# Mutating a minibinder against diphthine synthase

The starting design was a 65-residue helical minibinder modelled against diphthine synthase (DPH5) from Nitrososphaerota.

Target sequence: MHFTESDAINVLTKCLDKPSDNSSKIKNISVQMIEKYVPMVRKALEDIRPLYNDSKEFQEVFENAELYINDAENFLKQGKDETAVLSIGYADGLVDALRIAKGIDPKM

Starting binder: MSAAELEAAFNAQRLAALLLAGKLKLTKKEKEYIKKNSRFFREYFEELGQEKAFEELMKAVEENS

Predicted structure:
């Protein structure tokens, strides 16, 4: 019975099992993901925004998507690499939901 | 955490957002990927307090049509 296994710590334990003590390998991957996805998600959000014409019905979704995009950048600056990745992943999903609601395929 | 595990975490959050919006659409490859990694997704959603999101995800994964 492992304390770390009950919390999905297996992923973190595997990272710590590698001789990457300062997490430099994870940092490089996280930075690459954030640098890749942040501009992609921002562009997709701005591309879909006119189709909603500032609809109050979806205002909260747009605000949340922008919040999570900005938070991803801030979390990365704080050294919270995993949280940054989670934040931009959620934003990507919100933008895809907005696209799907307008009948647009969620592909790139 | 490995690159694959970071991508899984990214995808878990993306799927969570789609599930909450009621807009989940999964390709065949995505379904197989989630099935192969279902323990990771379960533990991940439990850690985030979103266990019901995982249950909805697996329901969508098990559905073939």
């Amino acid at each position: 019975m492992h304390f770390t296994e009950s919390d999905a710590i297996n992923v973190l334990t595997k990272c710590l099992d590698k001789p990457s003590d300062n997490s430099s390998k994870i940092k490089n991957i996280s930075v690459q993901m954030i640098e890749k996805y942040v501009p992609m998600v921002r562009k997709a959000l701005e591309d879909i925004r006119p189709l909603y014409n500032d609809s109050k019905e979806f205002q909260e979704v747009f605000e949340n998507a922008e919040l999570y995009i900005n938070d991803a950048e801030n979390f990365l600056k704080q050294g919270k690499d995993e949280t940054a990745v989670l934040s931009i992943g959620y934003a990507d999903g919100l933008v895809d939901a907005l696209r799907i609601a307008k009948g647009i395929d969620p592909k790139m | 955490m490995s690159a694959a595990e970071l991508e899984a975490a990214f995808n878990a959050q993306r799927l969570a957002a789609l599930l909450l919006a009621g807009k989940l659409k999964l390709t065949k490859k995505e379904k197989e990927y989630i099935k192969k990694n279902s323990r990771f997704f379960r533990e991940y959603f439990e850690e985030l307090g979103q266990e019901k999101a995982f249950e909805e995800l697996m329901k969508a994964v098990e559905e073939n049509s």

The binder's first helix lay across a mostly helical face of the target. Near its N-terminus, A3 and L6 rested on target I29, and F10 sat among target M33, Y37, V85, I88, G89 and D92. Further along, Q13, A17 and L20 gathered around target Y90, R14 formed salt bridges with target D92 and D96, and L18 covered target G93, D96 and A97. K23, in the following loop, reached target A97, I100 and A101.

All structures and effects here came from computer prediction, and none was confirmed by experiment. Each variant was built on the current lead, meaning the best design up to that point, and compared with it.

## 1. F10S

F10S made the modelled interaction far weaker. The phenylalanine ring had occupied a largely hydrophobic site around target M33, Y37, V85 and I88, and with serine the binder could not be placed reliably. A small polar side chain probably left that space unfilled. The starting design remained the lead.

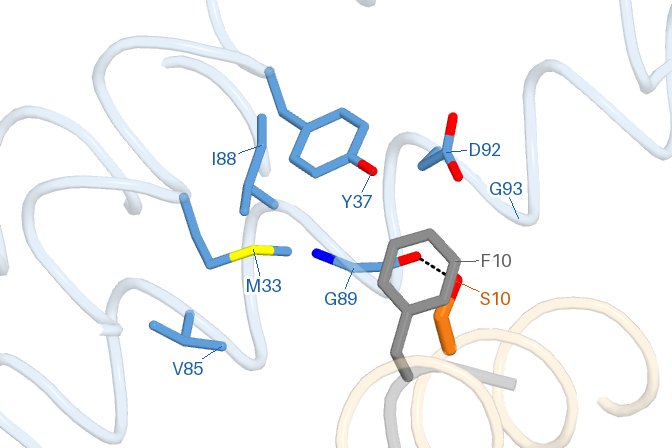
F10S beside target M33, Y37, V85 and I88, with the old side chain gray, the new one orange and target residues blue. Here and below, any dashes link polar atoms that lie close in one sampled model; only those that persist from model to model count as bonds in the text.

## 2. A3L

With A3L, predicted binding was much weaker, and the mutation was dropped. Alanine, near the start of the first helix, had touched target I29, while the leucine variant had no trustworthy placement. Leucine would ordinarily suit an isoleucine neighbor, so crowding is possible, but the contacts did not settle the cause.

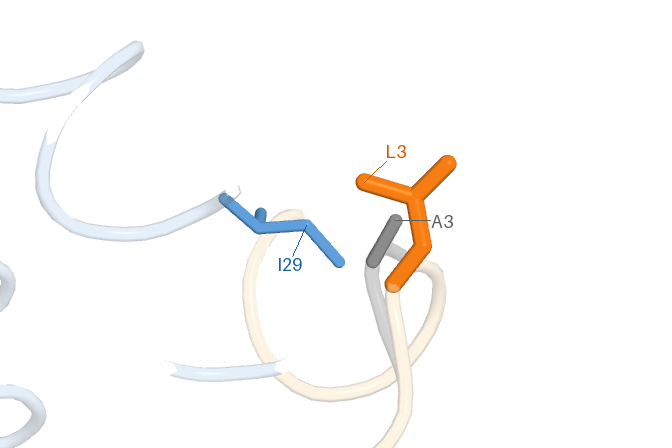
A3L near target I29, with the variant laid onto the earlier pose.

## 3. F10Y and L18Y

Combining F10Y with L18Y gave a variant far inferior by the score, with no dependable binding mode. Tyrosine added a hydroxyl at the hydrophobic F10 site, and a bulky ring where L18 had lain against target G93, D96 and A97. Either could have been responsible, and neither was kept.

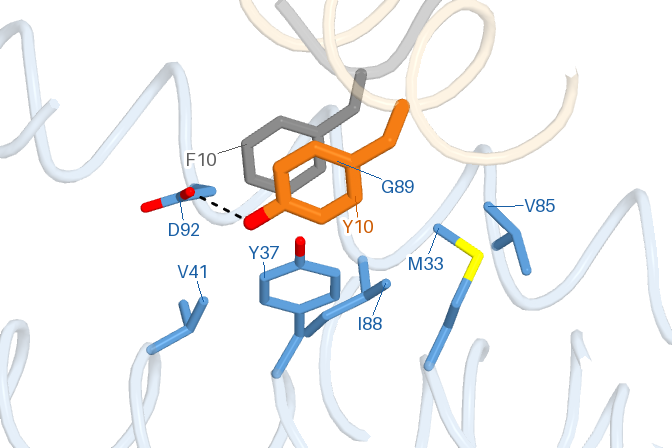
F10Y among target M33, Y37, V41, V85 and I88.

## 4. F10I

F10I also weakened predicted binding sharply and was discarded. Isoleucine is hydrophobic, yet the arrangement phenylalanine had held between target M33, Y37 and I88 gave way to an uncertain one. This suggests the site needed the reach and flat shape of the ring as well as its hydrophobicity.

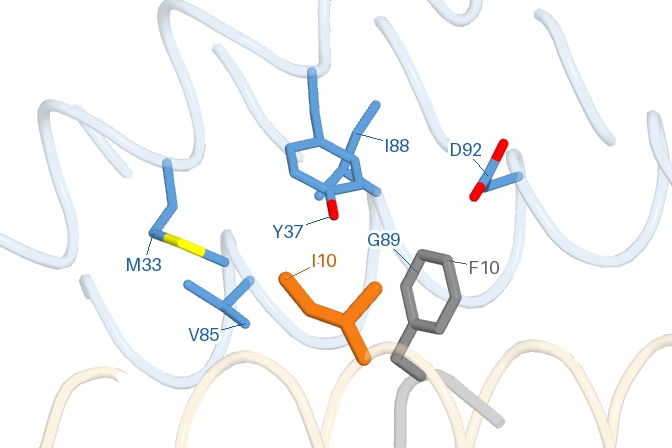
F10I with target M33, Y37, V85, I88, G89 and D92.

## 5. L18K

L18K strengthened the modelled interaction and became the current lead. Lysine kept leucine's contacts with target G93 and D96, gave up A97, and added a salt bridge to D96. Elsewhere, binder A3 lost touch with target I29. A positive charge beside the aspartate plausibly outweighed those losses, with lysine's carbon chain still covering the surface.

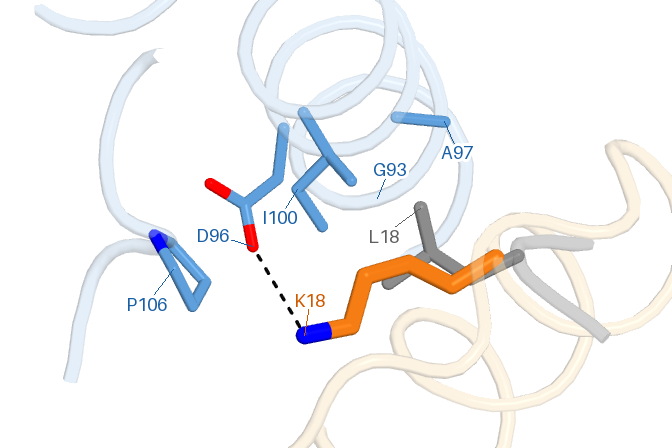
L18K near target G93, D96 and A97, with the old binder laid onto the new pose.

## 6. K23A

The K23A variant was inferior by the score, so lysine stayed. From the loop, lysine had spanned target A97, I100 and A101, whereas alanine reached only A97 and I100. These partners are nonpolar, which suggests that the long carbon chain was the useful part of the lysine.

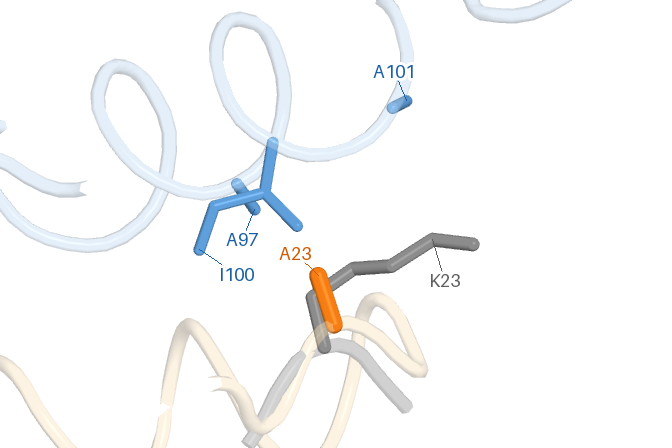
K23A beside target A97, I100 and A101.

## 7. Q13E and L20A

Predicted binding was stronger with Q13E and L20A together, and both joined the lead. Glutamate retained glutamine's contacts with target L86, G89 and Y90 and picked up target F3. L20 had only grazed target M1 and Y90, while alanine settled against target M1. The helix may have seated more closely, but the gain could not be assigned to either mutation alone.

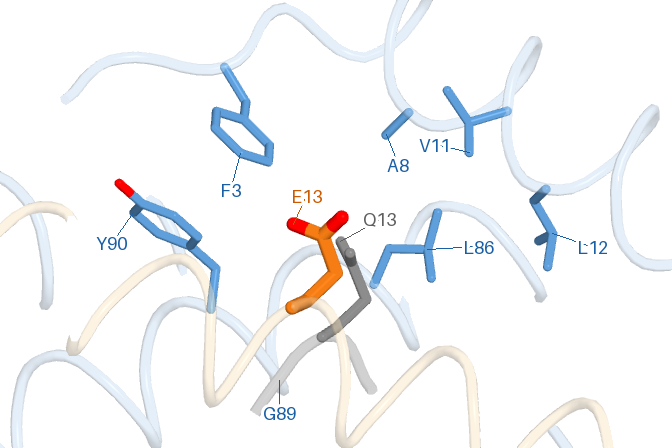
Q13E with target F3, L86, G89 and Y90.

## 8. Y44L

Y44L left the modelled interaction much weaker and was not retained. In the lead, this tyrosine on the binder's second helix leaned on target V11. With leucine, no convincing complex emerged. The ring may have supported the binder's own fold too, since the V11 contact alone hardly explains so large an effect.

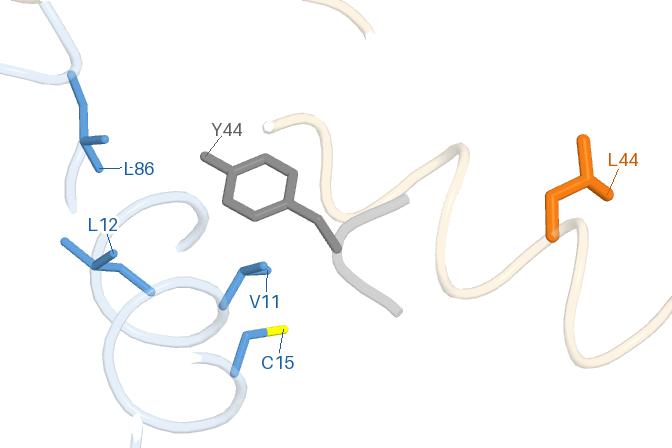
Y44L near target V11, L12, C15 and L86, with the variant laid onto the earlier pose.

## 9. L6A

After L6A, predicted binding fell steeply, and the lead was unchanged. By this stage L6 nestled against target S30, M33 and V85, next to the F10 site. The alanine variant lacked a reliable position on the target, probably because a methyl group was too short to fill that patch.

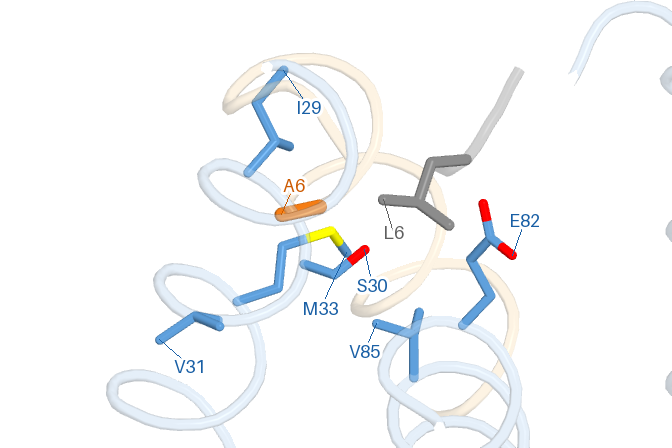
L6A near target S30, M33 and V85, with the variant laid onto the earlier pose.

## 10. Y44W

Y44W was far inferior by the score and was set aside. Tyrosine's contact with target V11 again gave way to an unresolved binding mode. Since neither the smaller leucine nor the larger tryptophan could stand in, the position seems to have depended on tyrosine's particular shape or its hydroxyl.

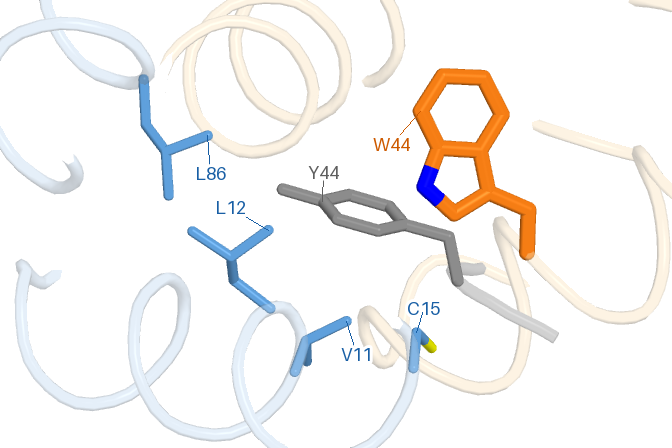
Y44W near target V11, L12, C15 and L86, with the variant laid onto the earlier pose.

## 11. A21V

The modelled interaction got stronger with A21V, which was carried forward. Alanine, at the end of the first helix, had merely brushed target A97. Valine engaged it and also reached target F58 and V61, while binder M1 gained a contact with target L12. The extra methyl groups apparently filled spare room in a hydrophobic corner.

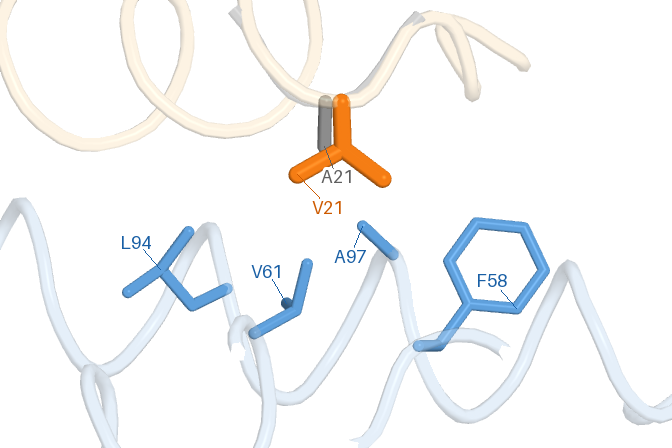
A21V among target F58, V61, L94 and A97.

## 12. F10I and E43K

Pairing F10I with E43K made predicted binding far weaker, and both were dropped. F10 had still occupied its site around target M33 and Y37, and E43, on the second helix, had only skimmed target C15. The variant could not be positioned with confidence. F10I had done the same alone on an earlier design, so little could be learned about E43K.

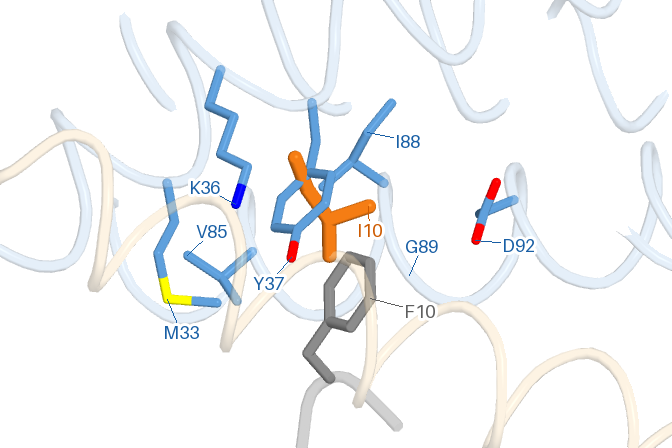
F10I near target M33, Y37, V85 and I88, with the variant laid onto the earlier pose.

## 13. L6K and Q50L

L6K with Q50L was inferior by the score and did not replace the lead. K6 left leucine's partners M33 and V85 for target I29 and E82, and hydrogen-bonded to target S30. Loop residue Q50 had made no lasting contact, but L50 met target F3, as did binder L48. The backbone of binder M1 also hydrogen-bonded to target E82. Lost hydrophobic contact at position 6 may have outweighed these additions, though the pairing left that uncertain.

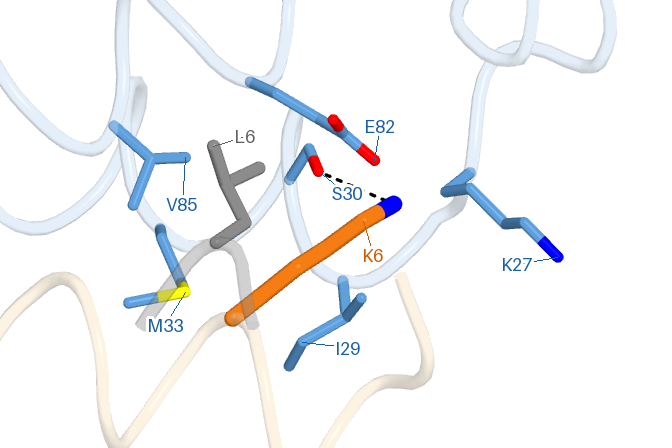
L6K with target I29, S30, M33, E82 and V85.

## 14. R14Q

R14Q left predicted binding about the same, and arginine was retained. Its salt bridges to target D92 and D96 and its contact with G93 were exchanged for a hydrogen bond to D92 and a contact with G89. Binder K18 gained target A97, and binder E30 no longer sat near the like-charged D96, but binder E47 lost its salt bridge to target K14. These changes may have roughly cancelled.

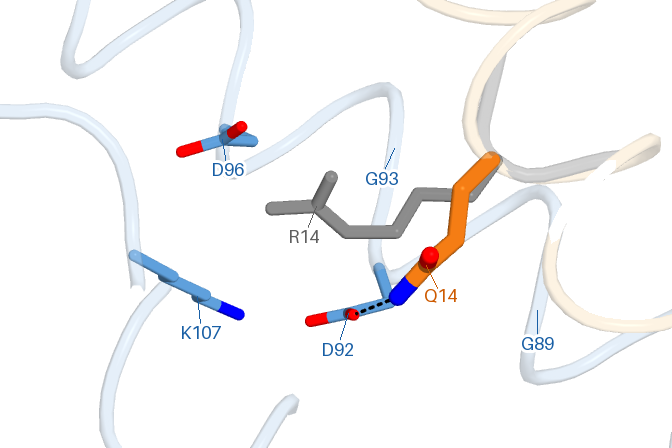
R14Q beside target G89, D92, G93 and D96.

## 15. L6N

With L6N the modelled interaction got weaker, so leucine stayed. Asparagine lost target S30 and M33 and scarcely reached V85. Binder F10 traded target V85 for D92, binder M1 lost target L16, and binder L48 gained target F3. Like the other replacements at position 6, asparagine probably lacked the nonpolar bulk to cover M33 and V85.

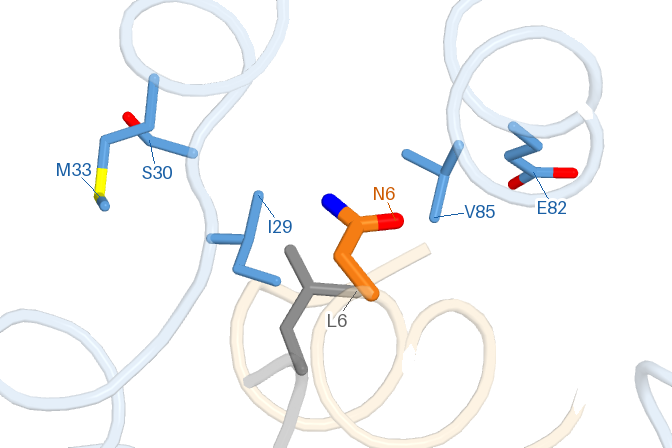
L6N near target S30, M33 and V85.

## 16. K23R

K23R was level with the lead by the score and was not adopted. Arginine kept target A97, I100 and A101 but missed F58, which lysine also reached by then. Taken with K23A, this suggests that either long side chain could cover the patch.

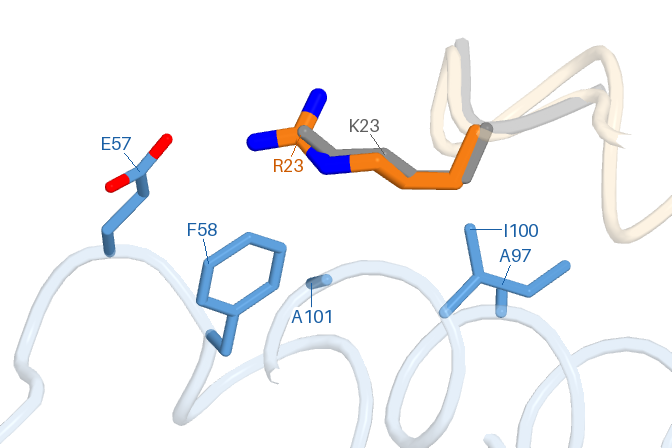
K23R with target F58, A97, I100 and A101.

## 17. A9G

A9G made no appreciable difference to predicted binding, and alanine remained. Both residues lay only at the fringe of target L12 and L86. Binder F10 gained target D92, while binder L6 lost target V85. The methyl group on this turn of the first helix evidently contributed little.

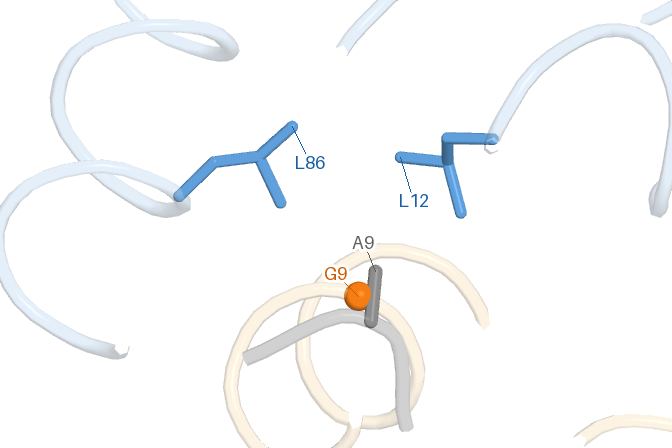
A9G near target L12 and L86.

## The final design and what the target favors

The best design was variant 11, carrying Q13E, L18K, L20A and A21V. It was far superior to the start by the score, and its interface was predicted with confidence.

Final binder: MSAAELEAAFNAERLAAKLAVGKLKLTKKEKEYIKKNSRFFREYFEELGQEKAFEELMKAVEENS

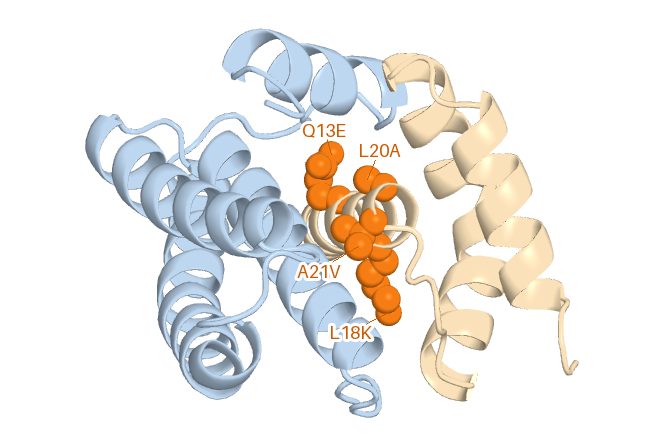
The final complex, with the target pale blue, the binder pale orange and side chains that differ from the start as orange spheres.

The predictions favored a hydrophobic core of binder F10 and L6 against target M33, V85 and their neighbors, with Y44 on the second helix against target V11. Toward the far end of the first helix, they favored lysine at 18 to pair with target D96, valine at 21 for target F58, V61 and A97, and a long side chain at 23 across target I100 and A101. E13 and A20 were favored as a pair. Position 14 accepted arginine or glutamine, and position 9 alanine or glycine.

The changes to avoid, on these predictions, were removing the ring at 10, putting a small or polar residue at 6, swapping Y44 for leucine or tryptophan, placing leucine at 3, and trimming 23 to alanine.